# Side-chain replacements in a nanobody against an Ignavibacterium hemerythrin-like protein

The nanobody covered a helical surface and an adjoining loop on its target, a hemerythrin-like domain-containing protein from Ignavibacterium. The patch mixed aromatic residues and prolines with several glutamates.

Target sequence: MKINNIDELKKLEIDDFTERLFQLHKSLLDEKRFSVNLYSVKLPDDRLVKDTAERLFKELKHHIYKEENILFPYLINLSRSSRNELPFEQPYFESVKNPIEILKSDHELIKDCVDKLKDFMKKSEVNSQHKISISEKLKNFLEDVERVIYLEDEILFPRAIQIEKSLLKK

Starting nanobody: EVQLVESGGGLVQAGGSLGLSCSASGLNFRANIMGWYRQAPGKQREFVARIGIFGSTDYADTVKGRFTISRDNAKNTVYLQMNSLKPEDTAVYYCSSSDYNGREYWGQGTLVTVSS

Folding the sequences together gives this model.
């Protein structure tokens, strides 16, 4: 799936958008993909590099679990309520802003890990004439992580807040 | 009204297989997390399996590799395929549903008996 069509993604109903994000989440959480990406990169045998990569994957798993088990179910109901297919019911967390605040905090931790790994890759490329397509796989994985965070922070979360605000006025 | 109706329970020999199903009505099935729990005589109800709104699954350690949960959103039905059954799997199996507000709904249960 290409992310090049941001304007087209903005036209999707929020429940269709969350299903698109779920498919991206599946790709990011594929342990085979992660293992291949980590072991395919000839980074220095540095405990900090390994710890950062493992922390990234752990934080990503916990973040996506919260989205798929708490946020996304609410957004499916919110979408149906906005189409008058269900009565709107205020969530136990009062407003989607509250879980979004927590999820944005996760994004900052994940971005920190991504930035550190990109810096390590950059230093490795400078020091090796045998820079190889293997580091391209890890680069693509990190770019996919950044794109999912972008879609959530800049499109999904603002739209969810706006739709909820409209329903809460009633 | 929310209704969860289990079916497929019965008597089966150890090592055998059994499929349970649970039909749901009166809820937004697509947006609910569905699951299976079980309660053996004299014991507390315990978690068996859970399936999220997009098909992510989670299993109790005691059933991993033997049981498979699945859902069919078009039929508002969740399934539990149980393979390699053991006598300790004997229990009443309950279908569960959780919405985003933490409300939990339960079926009345279906008895599974595994004989040695």
């Amino acid at each position: 799936m290409k992310i090049n069509n941001i304007d087209e993604l903005k036209k999707l109903e929020i429940d269709d958008f969350t299903e698109r994000l779920f498919q991206l989440h599946k790709s990011l959480l594929d342990e085979k993909r992660f293992s291949v990406n980590l072991y395919s990169v000839k980074l220095p045998d540095d405990r900090l590099v390994k710890d950062t990569a493992e922390r990234l994957f752990k934080e990503l798993k916990h973040h996506i679990y919260k989205e798929e088990n708490i946020l996304f179910p609410y957004l499916i109901n919110l979408s149906r309520s906005s189409r008058n297919e269900l009565p709107f019911e205020q969530p136990y967390f009062e407003s989607v802003k509250n879980p979004i605040e927590i999820l944005k905090s996760d994004h900052e931790l994940i971005k920190d890990c991504v930035d550190k790994l990109k810096d390590f890759m950059k230093k490795s490329e400078v020091n090796s004439q045998h820079k190889i397509s293997i580091s391209e796989k890890l680069k693509n994985f990190l770019e996919d992580v950044e794109r999912v965070i972008y879609l959530e922070d800049e499109i999904l979360f603002p739209r969810a807040i706006q739709i909820e605000k409209s329903l809460l006025k009633k | 009204e929310v209704q969860l109706v289990e079916s497929g329970g019965g008597l089966v020999q150890a090592g055998g297989s059994l499929g349970l199903s649970c039909s749901a009505s009166g809820l937004n099935f697509r947006a609910n997390i569905m699951g299976w729990y079980r309660q053996a005589p004299g014991k507390q109800r315990e978690f068996v399996a859970r399936i999220g709104i997009f098909g992510s699954t989670d299993y109790a350690d005691t059933v991993k590799g033997r049981f498979t949960i699945s859902r069919d959103n078009a039929k508002n039905t969740v399934y539990l395929q149980m393979n390699s059954l053991k006598p300790e799997d004997t229990a009443v199996y309950y279908c569960s549903s959780s919405d985003y507000n933490g409300r939990e709904y339960w079926g009345q249960g279906t008895l599974v008996t595994v004989s040695s």

All structures and outcomes reflect a computational model's view of the interface, not laboratory measurements. Each mutant was built on and compared with the current lead, initially the starting nanobody, and was set aside unless stated otherwise. Numbering is sequential along each chain, and residues are the binder's unless assigned to the target.

## Histidine in place of Tyr100

Tyr100 in CDR3 lay against target Pro73, Tyr74, Asn77 and Pro91 and hydrogen-bonded to the target's Glu89 backbone. Once histidine was introduced, the binder was predicted to grip more loosely than the current lead. No reliable pose emerged, but the smaller ring may have fallen short of these partners.

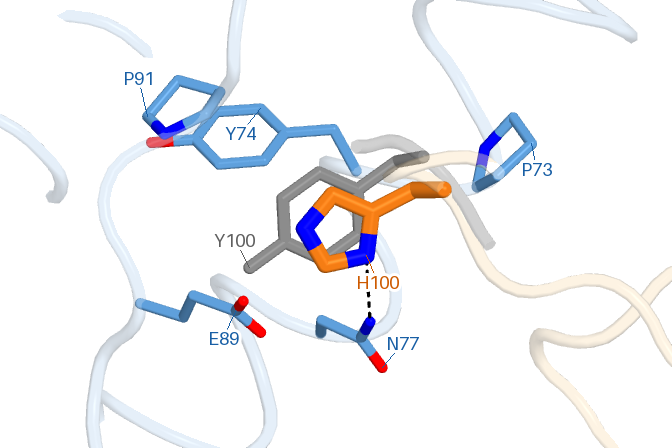
Histidine (orange) in place of Tyr100 (gray), with target Pro73, Tyr74, Asn77, Glu89 and Pro91 (blue). Only one of the repeated predictions is pictured each time, with dashes for its possible hydrogen bonds; only those that persist from model to model count as bonds in the text.

## Aspartate in place of Ala31, isoleucine in place of Asn101

Ala31 in CDR1 touched target Ile76, while Asn101 in CDR3 met target Pro91 and hydrogen-bonded to target Glu89 and the Tyr92 backbone. With both replacements, the binder underperformed the current lead in the prediction. Its placement was uncertain, and either a charge beside a hydrophobic residue or lost hydrogen bonds could have been responsible.

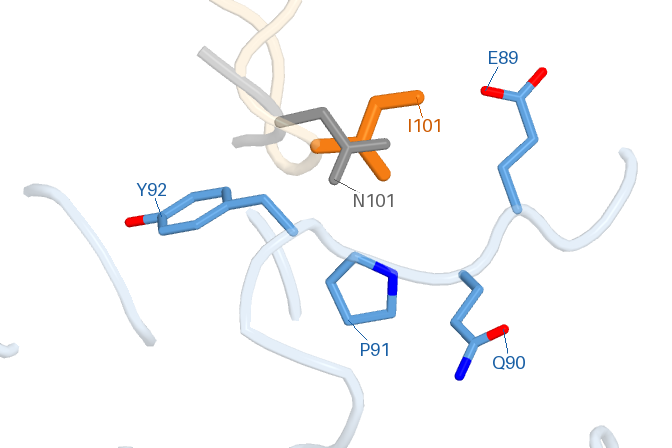
Isoleucine in place of Asn101, with target Glu89 through Tyr92.

## Phenylalanine in place of Asn28

Asn28 in CDR1 hydrogen-bonded to target Asn77 and Arg80 and rested against target Arg80 and Leu86. Introducing phenylalanine improved predicted binding, and this mutant became the current lead. The ring contacted target Ile76, Asn77, Arg80 and Leu86, suggesting that broader nonpolar packing outweighed the lost hydrogen bonds.

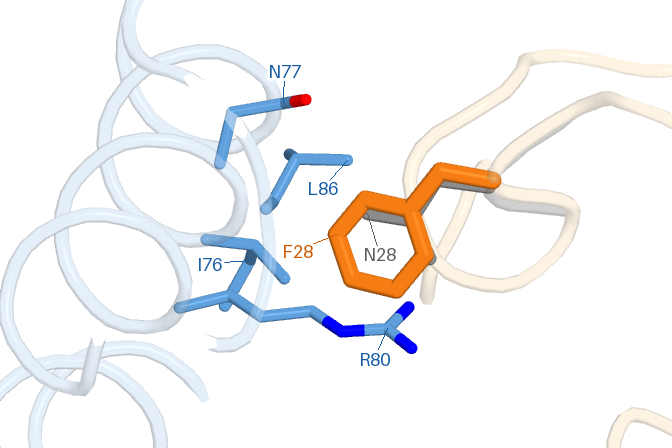
Phenylalanine in place of Asn28, with target Ile76, Asn77, Arg80 and Leu86.

## Tyrosine in place of Phe28, valine in place of Tyr100

Phe28 covered the patch around target Leu86, and Tyr100 spanned target Tyr74 and Pro91. Once both were replaced, the expected grip was far looser than the current lead's. The pose was unresolved, though short, branched valine plausibly lacked tyrosine's reach.

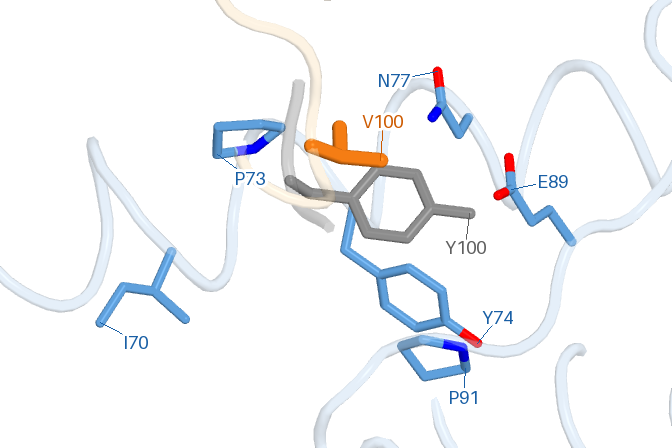
Valine in place of Tyr100, with target Pro73, Tyr74, Asn77 and Pro91.

## Glycine in place of both Ile53 and Phe54

In CDR2, Ile53 touched target Phe72 and Pro73, and Phe54 touched target Thr18, Glu19, Phe22 and Phe72. With two glycines in place, the modelled binder fell far below the current lead. It could not be placed reliably, perhaps because the loop lost hydrophobic surface and became more flexible.

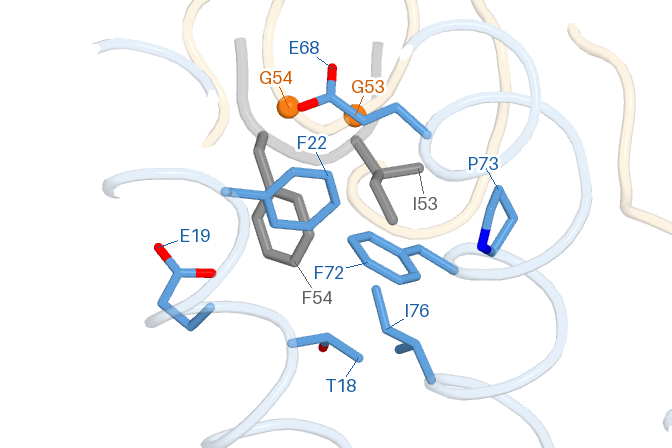
Glycines in place of Ile53 and Phe54, with target Phe22, Phe72 and Pro73.

## Alanine in place of Ile53, isoleucine in place of Ser98

Ile53 sat against target Phe72 and Pro73, whereas Ser98 in CDR3 had no lasting target contact. Introducing the pair greatly improved predicted binding, and both were carried into the current lead.

Ala53 only grazed target Pro73, and Ile98 made no consistent contact. Phe54 gained target Glu68, Pro73 and Ile76 while leaving target Glu19, and Ile33 lost target Asn69. A smaller neighbor may have let Phe54 settle against the helix, but neither replacement was tested alone.

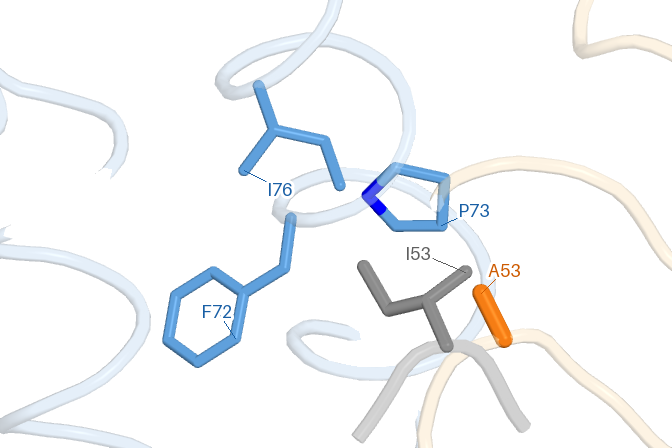
Alanine in place of Ile53, with target Phe72, Pro73 and Ile76.

## Arginine in place of Ala31, glycine in place of Phe54

Ala31 touched target Ile76, and Phe54 now nestled among target Phe22, Glu68, Phe72, Pro73 and Ile76. Once both were replaced, the computed grip was far looser than the current lead's. The binder adopted a different pose, with Arg31 packing against and hydrogen-bonding to target Tyr92 and Gly54 disengaged. Either the missing ring or arginine's bulk could have displaced it.

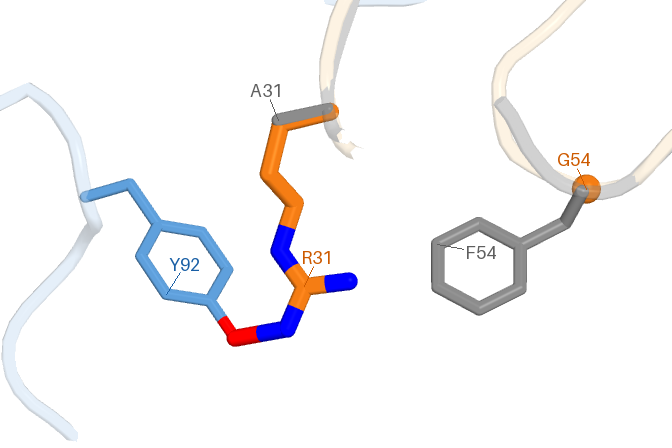
Arginine in place of Ala31 and glycine in place of Phe54, with target Tyr92 and the old binder overlaid on the new pose.

## Valine in place of Arg30, leucine in place of Phe54

Arg30 in CDR1 formed a salt bridge with target Glu19, and Phe54 met target Phe22 and Phe72. With valine and leucine in place, the binder was predicted to trail the current lead by a wide margin. No dependable pose resulted, and losing the charge, the ring or both may have mattered.

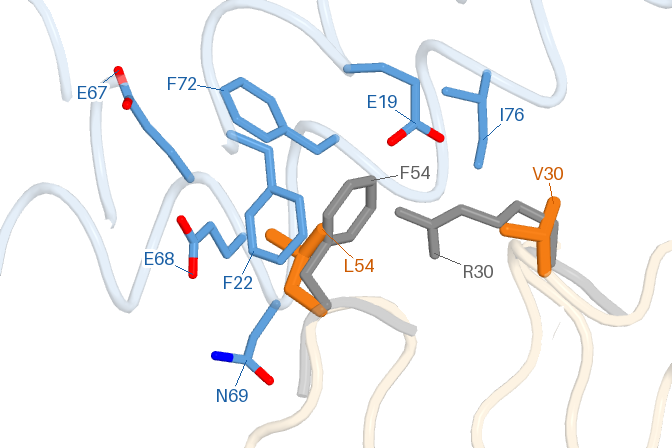
Valine in place of Arg30 and leucine in place of Phe54, overlaid on the earlier pose with target Glu19, Phe22 and Phe72.

## Tyrosine in place of Phe28

Phe28 contacted target Ile76, Asn77, Arg80 and Leu86. Introducing tyrosine produced no clear shift in predicted binding, so phenylalanine stayed. Tyrosine kept the same partners, suggesting that its hydroxyl was tolerated and that valine caused the decline when the two were paired.

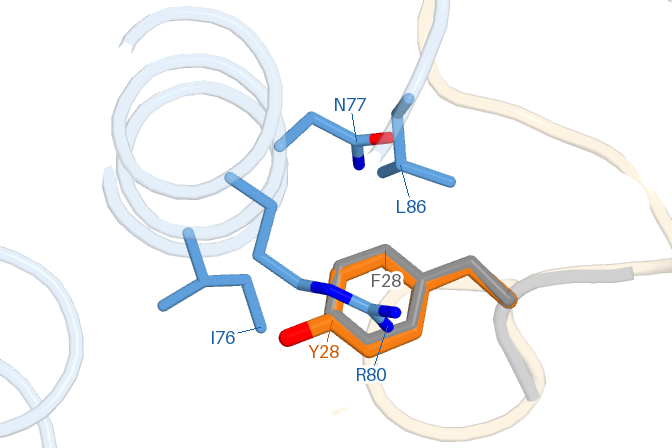
Tyrosine in place of Phe28, with target Ile76, Asn77, Arg80 and Leu86.

## Aspartate in place of Asn101

In the current lead, Asn101 touched target Pro91 and hydrogen-bonded to the target backbone at Gln90 and Tyr92. Once aspartate was introduced, the predicted grip loosened greatly. The pose was uncertain, but aspartate's side chain cannot donate hydrogen bonds and may have been repelled by target Glu89.

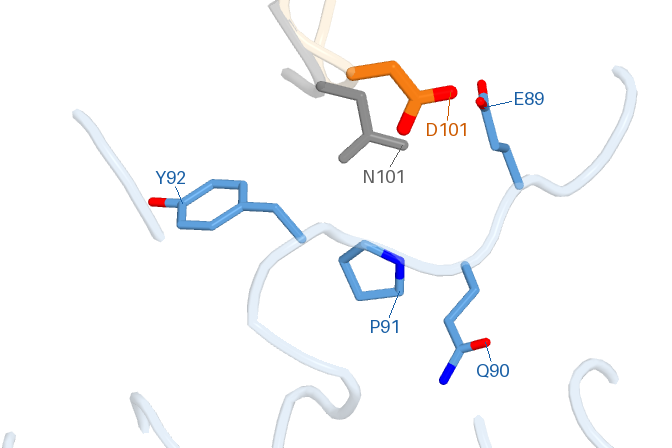
Aspartate in place of Asn101, overlaid on the earlier pose with target Glu89 through Tyr92.

## Lysine in place of Arg30, tryptophan in place of Phe54

Arg30 paired with target Glu19, and Phe54 occupied the patch around target Phe72. With both replacements, the modelled binder greatly underperformed the current lead. It lacked a trustworthy pose despite retaining charge and aromaticity, suggesting that shape mattered too.

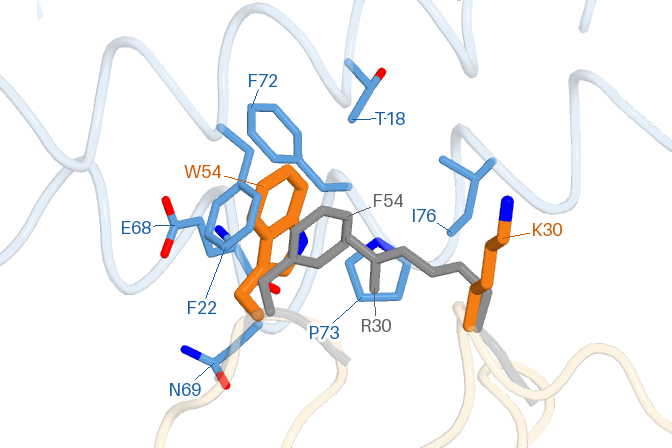
Lysine in place of Arg30 and tryptophan in place of Phe54, overlaid on the earlier pose with target Phe22, Phe72 and Ile76.

## Asparagine in place of Phe28, valine in place of Ala31

Both original residues touched target Ile76, and Phe28 also reached target Asn77, Arg80 and Leu86. Introducing the pair brought a large decline in predicted binding. Asn28 hydrogen-bonded to target Asn77 and Arg80, Val31 met target Pro73, Ile76 and Asn77, and Asn101 lost target Gln90 and Pro91. Removing the ring probably hurt, and valine may have nudged the binder.

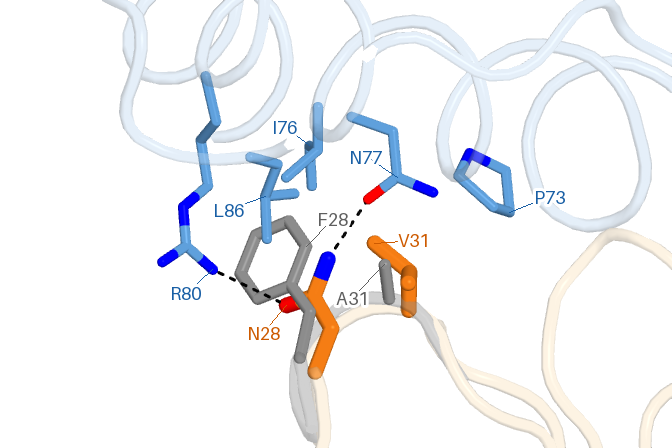
Asparagine in place of Phe28 and valine in place of Ala31, with target Pro73, Ile76, Asn77 and Arg80.

## Lysine in place of Arg30

Arg30 supplied the salt bridge to target Glu19. Once lysine alone was introduced, the expected grip was far looser than the current lead's. No pose was secure, but the bridge may have required arginine's longer reach and forked guanidinium group.

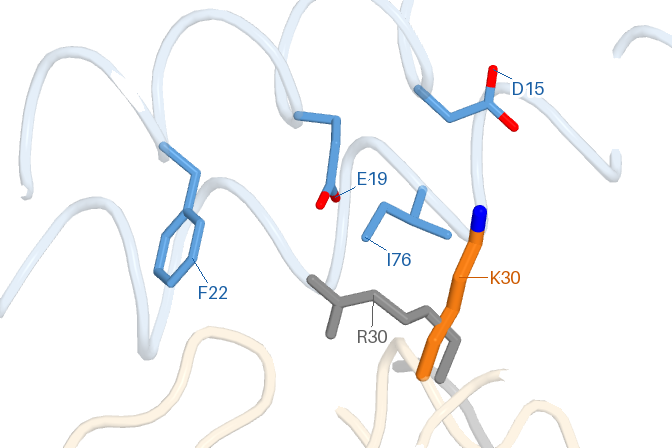
Lysine in place of Arg30, with target Asp15, Glu19 and Phe22.

## Leucine in place of Phe54, glycine in place of Asn101

Phe54 lay on the target helices, and Asn101 held the target's loop backbone. With leucine and glycine in place, the binder fell far short of the current lead in the prediction. Its position was unresolved, and either contact could have weakened.

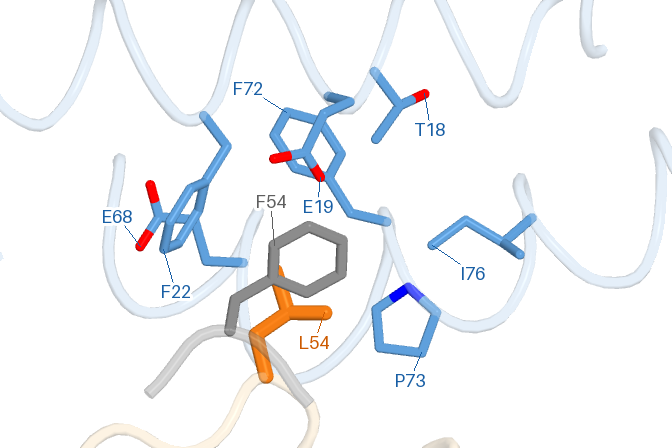
Leucine in place of Phe54, with target Phe22, Phe72 and Pro73.

## Asparagine in place of Phe28, glutamate in place of Arg30

Phe28 leaned on the patch around target Leu86, and Arg30 paired with target Glu19. Introducing both replacements sharply reduced computed binding. No reliable pose emerged, though repulsion from target Glu19 plausibly compounded the loss of the ring.

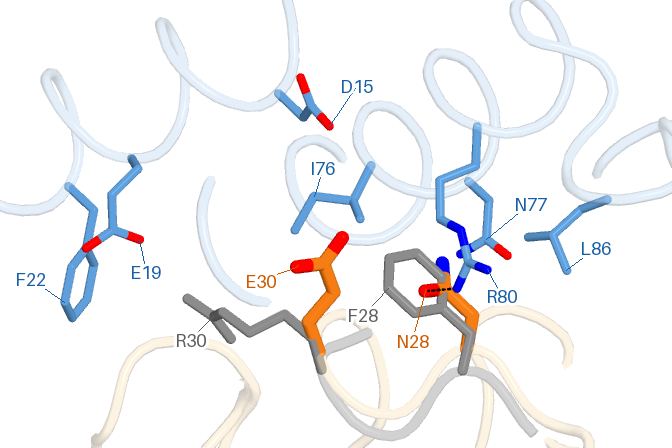
Asparagine in place of Phe28 and glutamate in place of Arg30, with target Glu19, Arg80 and Leu86.

## Tryptophan in place of Phe54, tyrosine in place of Arg103

Phe54 adjoined target Phe22 and Phe72, and Arg103 in CDR3 formed a salt bridge with target Glu89. Once both were replaced, the binder was predicted to hold far more loosely than the current lead. Its pose was doubtful, and either added bulk or the lost charge could explain the decline.

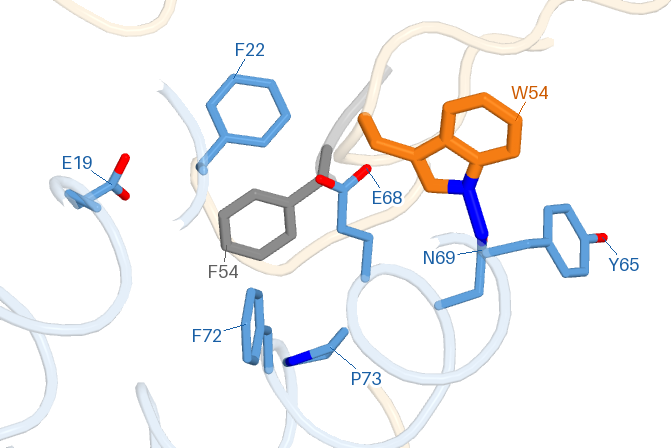
Tryptophan in place of Phe54, with target Phe22, Tyr65 and Phe72.

## Tryptophan in place of Phe54

Phe54 contacted target Phe22, Glu68, Phe72, Pro73 and Ile76. With tryptophan alone in place, the modelled binder greatly underperformed the current lead. The larger ring touched the same residues, so the contacts did not explain the loss.

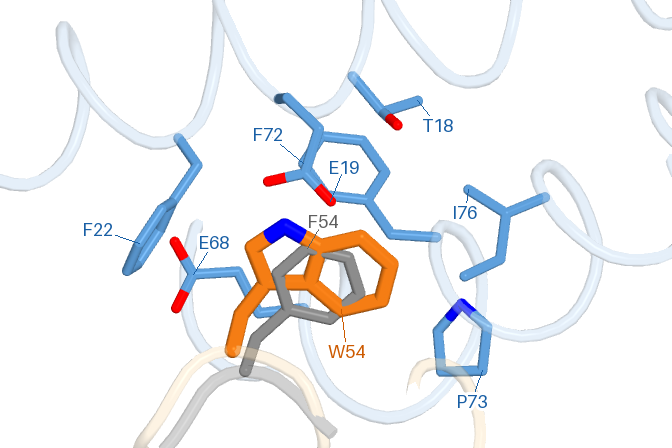
Tryptophan in place of Phe54, with target Phe22, Glu68, Phe72, Pro73 and Ile76.

## Methionine in place of Tyr100

Tyr100 rested on target Tyr74, Asn77 and Pro91 and hydrogen-bonded to the target's Glu89 backbone. Introducing methionine brought a large decline in predicted binding. Met100 touched target Tyr74, Asn77 and Glu89 without that bond. Positions 100 and 101 both lost target Pro91, and Ala31 lost target Ile76, suggesting that tyrosine had braced the wider interface.

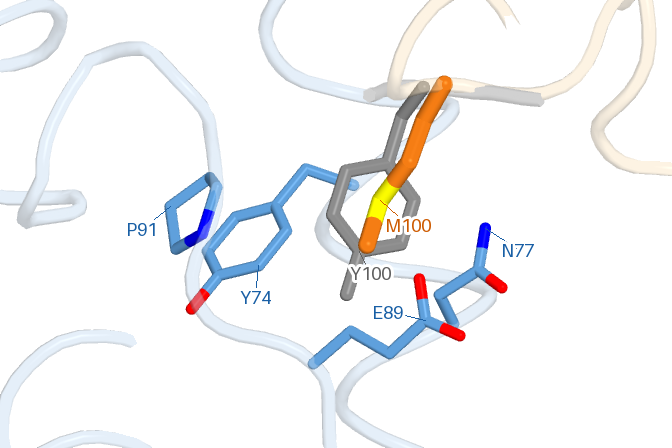
Methionine in place of Tyr100, with target Tyr74, Asn77, Glu89 and Pro91.

## The final design and the target's preferences

The best design carried phenylalanine in place of Asn28, alanine in place of Ile53 and isoleucine in place of Ser98. Its interface was modelled with confidence, and its predicted binding far exceeded that of the start.

Final nanobody: EVQLVESGGGLVQAGGSLGLSCSASGLFFRANIMGWYRQAPGKQREFVARIGAFGSTDYADTVKGRFTISRDNAKNTVYLQMNSLKPEDTAVYYCSSIDYNGREYWGQGTLVTVSS

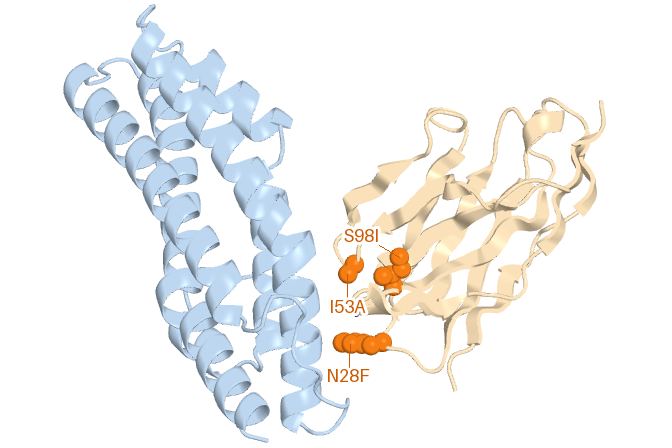
The final complex, with the target pale blue, the binder pale orange and side chains that differ from the start as orange spheres.

The predictions favored three aromatic anchors: phenylalanine or tyrosine at 28 against target Ile76 and Leu86, phenylalanine at 54 against target Phe22 and Phe72, and tyrosine at 100 between the target's helix and loop. They also favored arginine at 30 for target Glu19 and asparagine at 101 for the target's loop backbone. Alanine at 53 and isoleucine at 98 were supported only as a pair. Keeping Ala31 small and Arg103 paired with target Glu89 fitted the results, although neither was changed alone.

The predictions disfavored histidine or methionine at 100 and every mutant that removed an aromatic anchor. Even apparently conservative replacements were computed to be costly, notably lysine at 30, tryptophan at 54 and aspartate at 101.